# Fitting a minibinder to a CheW-like domain

The surface covered by this binder combines a largely hydrophobic group of strands, the loops beside them, and a helical stretch near the target's C-terminus. The target is a CheW-like domain-containing protein from Polyangium, and the sequence shown may be one domain of it. The binder is a helical protein of 83 residues.

Target sequence: MRRGGVLVRVSAAKGGRFVLVPAEVVRSVFVLPAITPVEGLRAPAAGVALANGEVVTVLCLDEEGLSPSSQNEHTTAVVCDLGGEPVAIVGRAIEASGLFEEARAGVVRAGEAEAEILDVPALRREAEEAIWTARTAVLRSPQVTS

Starting binder: SKNLSDKEKIEVLIELFKDDKNKLKIAEQIRKEYKEGKKEKVARSLKYLIIVATKKQAKEILKLFKNSENEEVRKVIKYFEEN

All structures and binding effects here are computed and would need experiments to confirm them. Each variant is compared with its parent, the best design up to that point.

## The strand face and its surroundings

The first variant carries Y48K, in binder helix 3, and the predicted result is a large gain in binding over the parent. Tyr48 lies against target Val48 and Val55 and hydrogen-bonds to Thr57. Lysine still covers those valines, also packs against target Val56 and Thr57, and forms a salt bridge with Glu85. It probably suits this site because its hydrocarbon stem can rest on the strands while its charged tip reaches the acid. Y48K is carried forward.

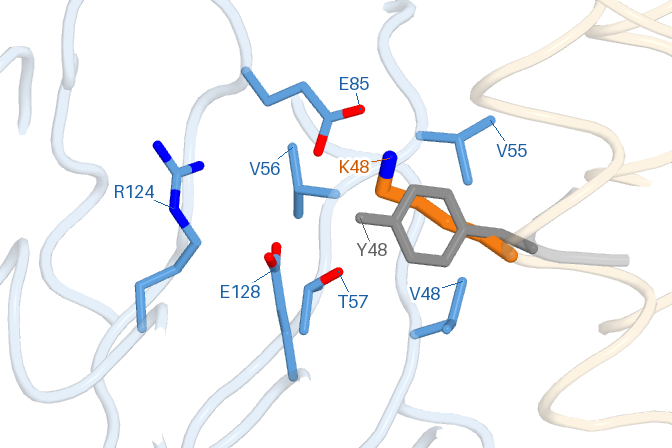
Y48K near target Val48, Val55, Thr57 and Glu85, with the old side chain in gray, the new one in orange and target residues in blue. Each close-up shows one of several predicted models, with close polar atoms joined by dashes; a bond that most other predictions lack is treated as absent in the text.

According to the structural model, combining K23H, K55T and Y79W, in helices 2, 4 and 5, leaves binding about the same. His23 still meets target Thr36, and Trp79 still lies on target Trp132, though without tyrosine's hydrogen bond. Thr55 keeps target Val138 but gives up lysine's contact with Leu139 and its hydrogen bond to the Ser141 backbone. These contacts may matter little, or the changes may offset one another. The parent stays.

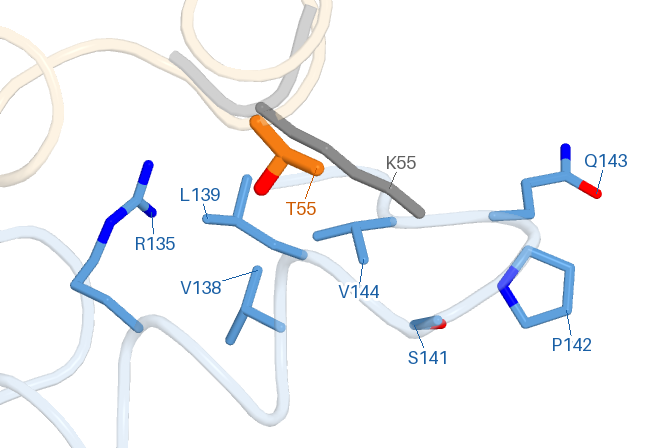
K55T near target Val138, Leu139 and Ser141.

For V52T, in helix 3, predicted affinity falls sharply. Binder Val52 nestles among target Thr36, Val38 and Val48, and threonine loses the Val38 contact. The two side chains have nearly the same shape, so the likely cost is placing a hydroxyl in a nonpolar pocket. Valine is kept.

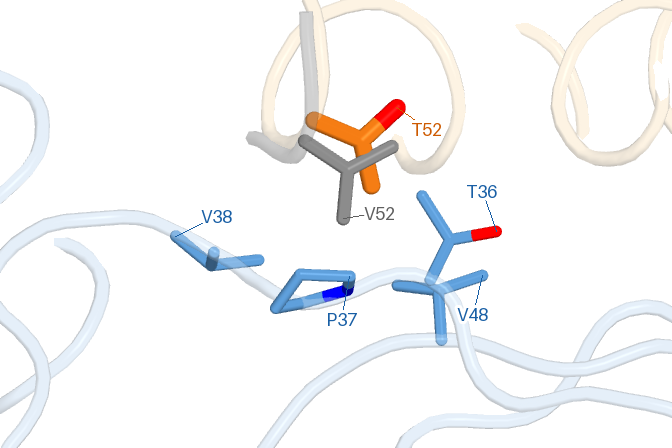
V52T near target Thr36, Val38 and Val48.

Following K48Q, the target is expected to be bound far less well than by the parent. Glutamine covers target Val48 and Val55 and hydrogen-bonds to Thr57, much as tyrosine does, but loses Val56 and the Glu85 salt bridge. This supports the inference that lysine's charge and reach matter, and lysine stays.

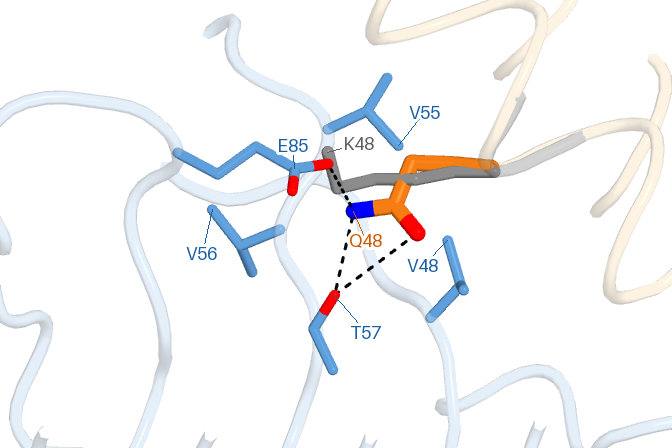
K48Q near target Val55, Val56, Thr57 and Glu85.

## Helix 4 and the target's C-terminal stretch

With N22D, K55Y and N83M together, the modelled result is a loss of binding. In helix 2, Asp22 lacks asparagine's hydrogen bond to the target Gln71 backbone. Tyr55 keeps target Val138 but loses Leu139 and Ser141, while the terminal Met83 adds contact with target Trp132. The backbone of binder Ile51 also loses its hydrogen bond to target Arg135. Lost polar contacts may outweigh the added packing, but no single substitution can be blamed, and none is kept.

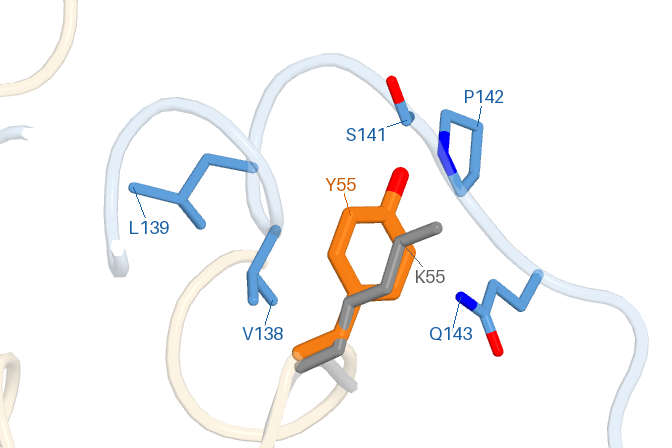
K55Y near target Val138, Leu139 and Ser141.

The model indicates that E33R, K55R and Y79F together greatly decrease binding. Arg33, in helix 2, gains a hydrogen bond to the target Gly53 backbone. Arg55 bonds to the backbone of target Val138 instead of Ser141, and Phe79 cannot hydrogen-bond to target Trp132. Elsewhere, binder Val52 loses target Val38, and binder Lys59 loses target Leu139. The new bonds may come at the expense of the overall fit. The parent is unchanged.

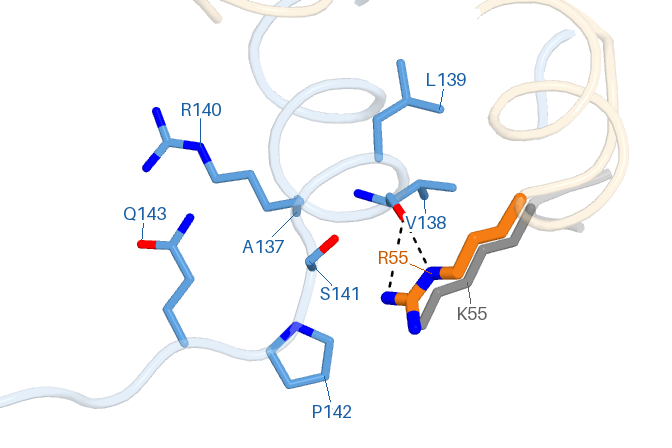
K55R near target Val138, Leu139 and Ser141.

For the variant combining K55E, N67H and Y79R, predicted affinity rises. Glu55 packs only on target Val138, Arg79 lies against target Trp132, and His67, in a loop, has no lasting contact with the target. Binder Ile26 gains target Val48. Glutamate might suit the neighborhood of target Arg135, and arginine can stack on an aromatic ring, but the contacts do not reveal which substitution helps. All three enter the new parent.

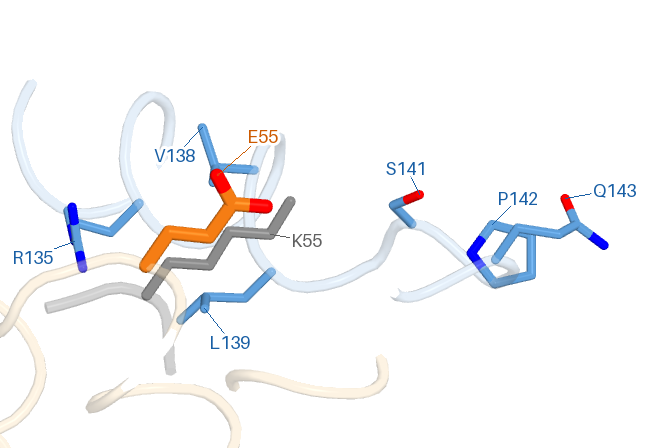
K55E near target Arg135, Val138 and Leu139.

With R44F, E55D and A58V, binding is predicted to be much weaker. In helix 3, Phe44 still touches target Glu85 but cannot form arginine's salt bridge. In helix 4, Asp55 gains a salt bridge with target Arg135, while the bulkier Val58 meets Arg135 instead of Leu139. Binder Val52 again loses target Val38. New salt bridges, including one from binder Lys47 to Glu85, apparently do not compensate for the rearrangement. The variant is set aside.

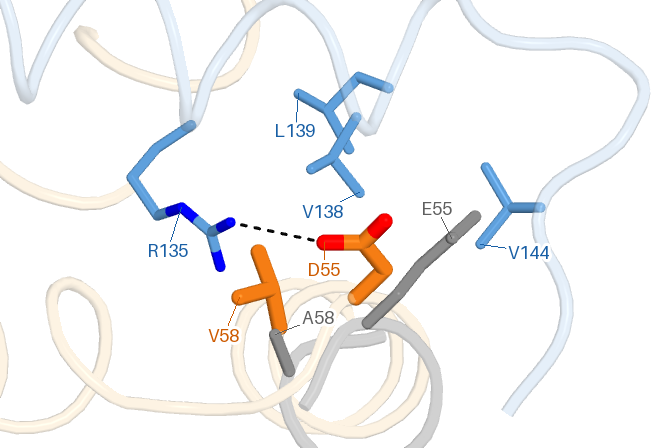
E55D and A58V near target Arg135, Val138, Leu139 and Val144.

## The rim around Arg140, Glu85 and Trp132

For E81D, in helix 5, the computed result is parity with the parent. Glu81 only grazes target Arg140, and the shorter aspartate makes no persistent contact, so there seems little to lose. Glutamate remains.

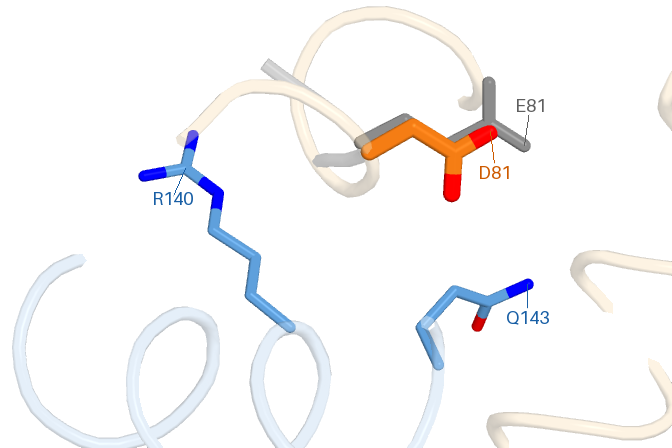
E81D near target Arg140 and Gln143.

In the model, E81V also leaves binding essentially unaffected. Valine just brushes target Arg140, to which the backbones of binder Arg79 and Phe80 gain hydrogen bonds, while binder Ile26 loses target Val48. Position 81 appears not to need its charge. The parent stays.

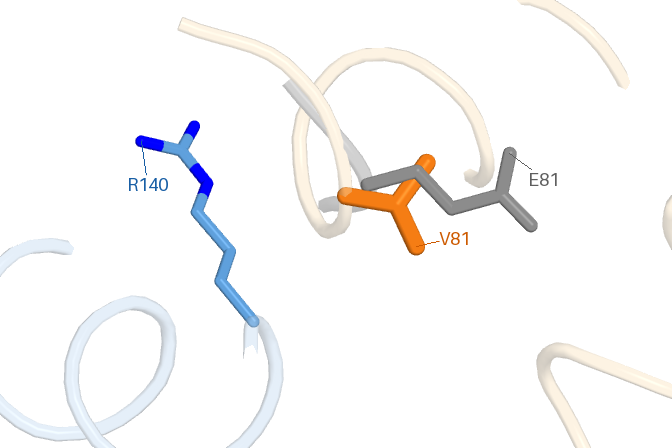
E81V beside target Arg140.

For R44Y, predicted affinity falls. Tyrosine packs against target Glu85 without a salt bridge, and binder Lys48 trades its contact with target Val56 for a hydrogen bond to Thr57. Because this substitution is made alone, it points more directly than R44F to the value of a positive charge here. Arginine is retained.

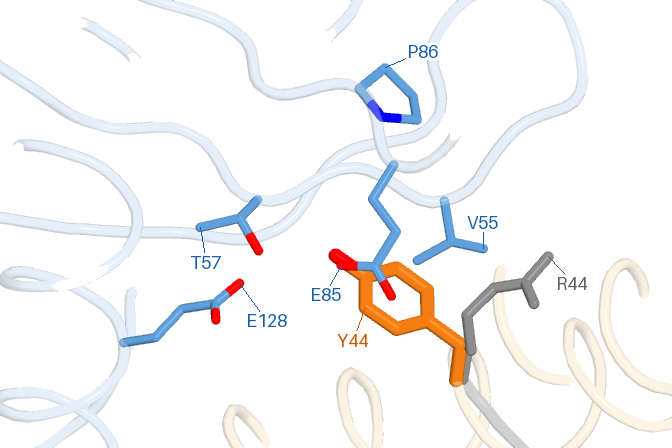
R44Y near target Val55, Thr57 and Glu85.

Following R79K, the target should be bound about as well as by the parent, the model predicts. Both long, basic side chains lie against target Trp132, so arginine's flat guanidinium group does not seem essential. The parent keeps Arg79.

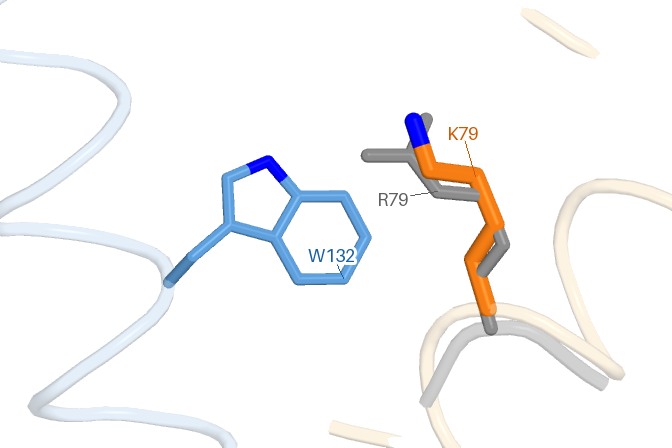
R79K beside target Trp132.

## Where the target's strands and helix meet the binder

For I51T, in helix 3, the predicted result is roughly unchanged binding. Isoleucine touches target Val38, Val48, Ile131 and Arg135, whereas threonine keeps only Ile131. Binder Lys48 gains a hydrogen bond to the target Val55 backbone, and binder Asn83 reaches target Trp132. Either these additions compensate or isoleucine's extra contacts contribute little. Threonine is not adopted.

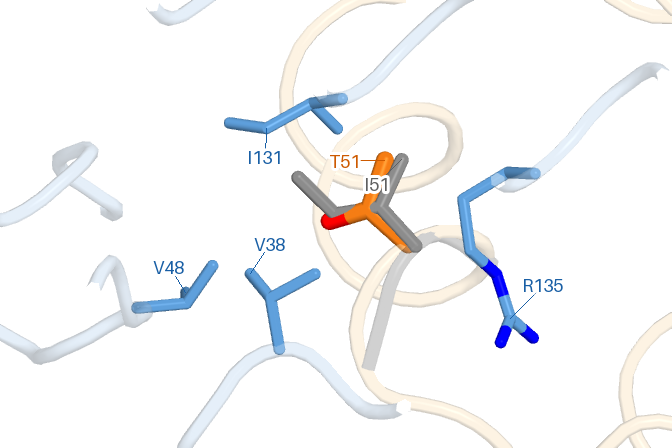
I51T near target Val38, Val48, Ile131 and Arg135.

The structural model suggests that N83H makes little difference to binding. This terminal residue keeps its backbone hydrogen bond to target Arg140 and loses the one to Thr136. An interaction made through the backbone plausibly tolerates a different side chain. Asparagine stays.

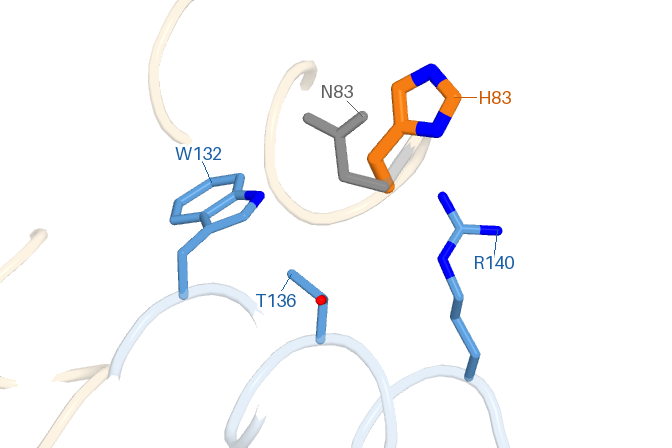
N83H near target Trp132, Thr136 and Arg140.

For Q29Y, in helix 2, computed affinity drops steeply. Tyrosine preserves glutamine's packing on target Leu50, Gly53 and Val55 and its hydrogen bond to the Gly53 backbone, and it adds Glu54. However, binder Ile26 loses target Val48, and binder Arg44 loses its salt bridge with target Glu85. The rigid ring may shift the binder on the strands, so glutamine remains.

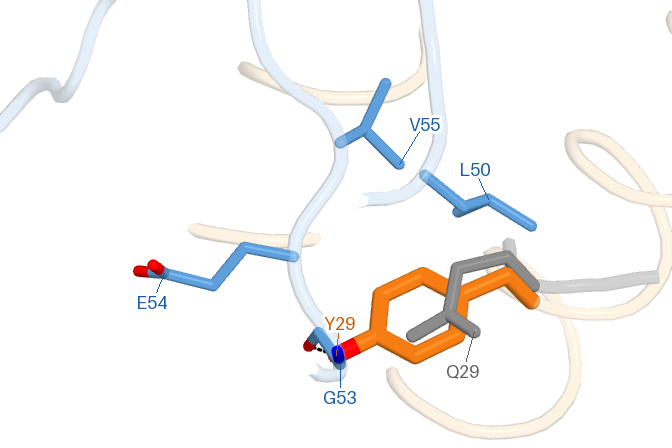
Q29Y near target Leu50, Gly53, Glu54 and Val55.

Following K48E, V52I and L62F, the target is expected to be bound far more weakly. Glu48 loses the salt bridge and brings a negative charge toward target Glu85. Ile52 misses target Val38 despite its greater size. In helix 4, Phe62 packs on target Leu139, which leucine hardly reaches, but binder Lys59 loses that contact. Charge reversal is a likely cause, given K48Q, although its share cannot be separated. None is kept.

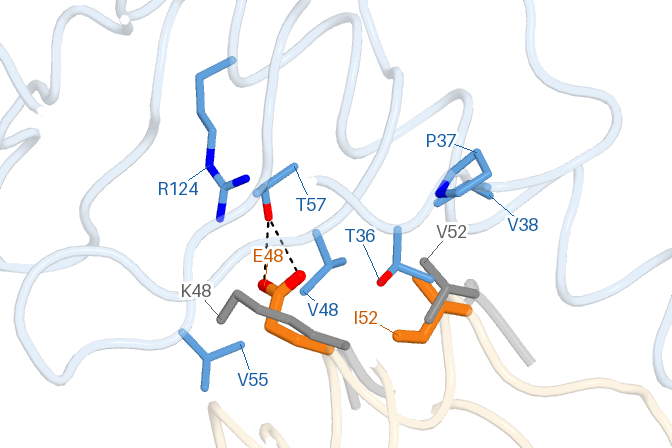
K48E and V52I near target Thr36, Val38, Val48, Val55 and Thr57.

For I51W, the predicted result is a gain over the parent. Tryptophan leaves target Val38 and Val48, keeps Ile131, and spreads onto Glu128 and Trp132, while its backbone hydrogen-bonds to Arg135. Together with I51T, this suggests that the valine contacts are dispensable at position 51 and that a broad ring benefits from covering the target helix. I51W is carried forward.

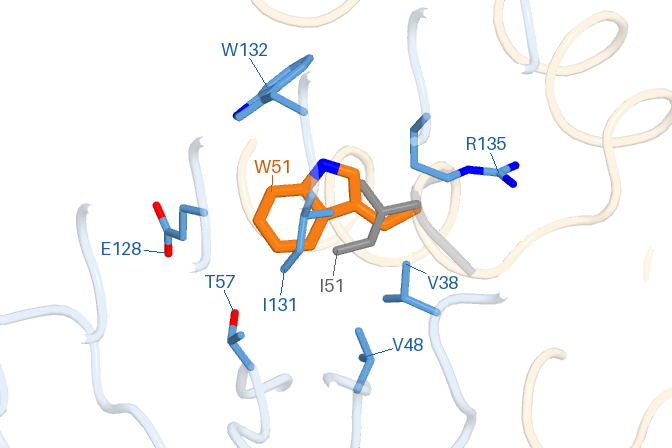
I51W near target Glu128, Ile131, Trp132 and Arg135.

## The assembled interface

The best design carries Y48K, I51W, K55E, N67H and Y79R. It is predicted to bind far better than the starting design, and its interface is modelled with confidence.

Final binder: SKNLSDKEKIEVLIELFKDDKNKLKIAEQIRKEYKEGKKEKVARSLKKLIWVATEKQAKEILKLFKHSENEEVRKVIKRFEEN

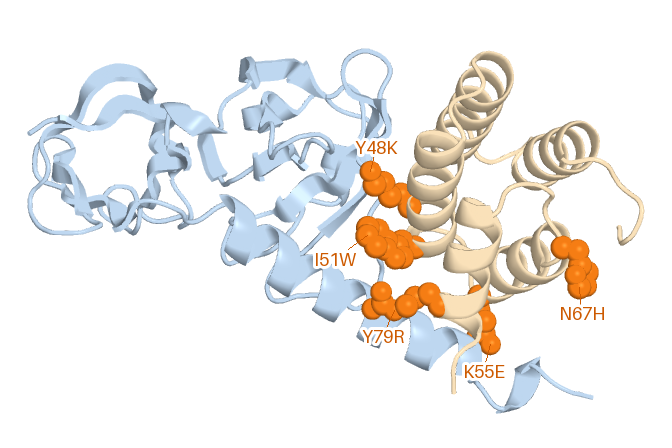
The final complex, with the target in pale blue, the binder in pale orange and side chains that differ from the start as orange spheres.

The predictions favor an interface centered on binder helix 3. Position 48 calls for lysine, which crosses the target's valines to reach Glu85, and position 44 does better with arginine than with tyrosine beside the same acid. Position 52 favors a compact, nonpolar valine against target Thr36, Val38 and Val48. Position 51 tolerates threonine but does best with tryptophan against target Ile131 and Trp132.

Around this center, the models favor glutamine over tyrosine at binder position 29 and accept arginine or lysine at 79. Glu55 and His67 have support only as part of a combination, and positions 81 and 83 tolerate the single substitutions tried. The changes to avoid are removing positive charge near target Glu85, making position 52 polar, and adding bulk that gains a local contact while disturbing others on the strand face.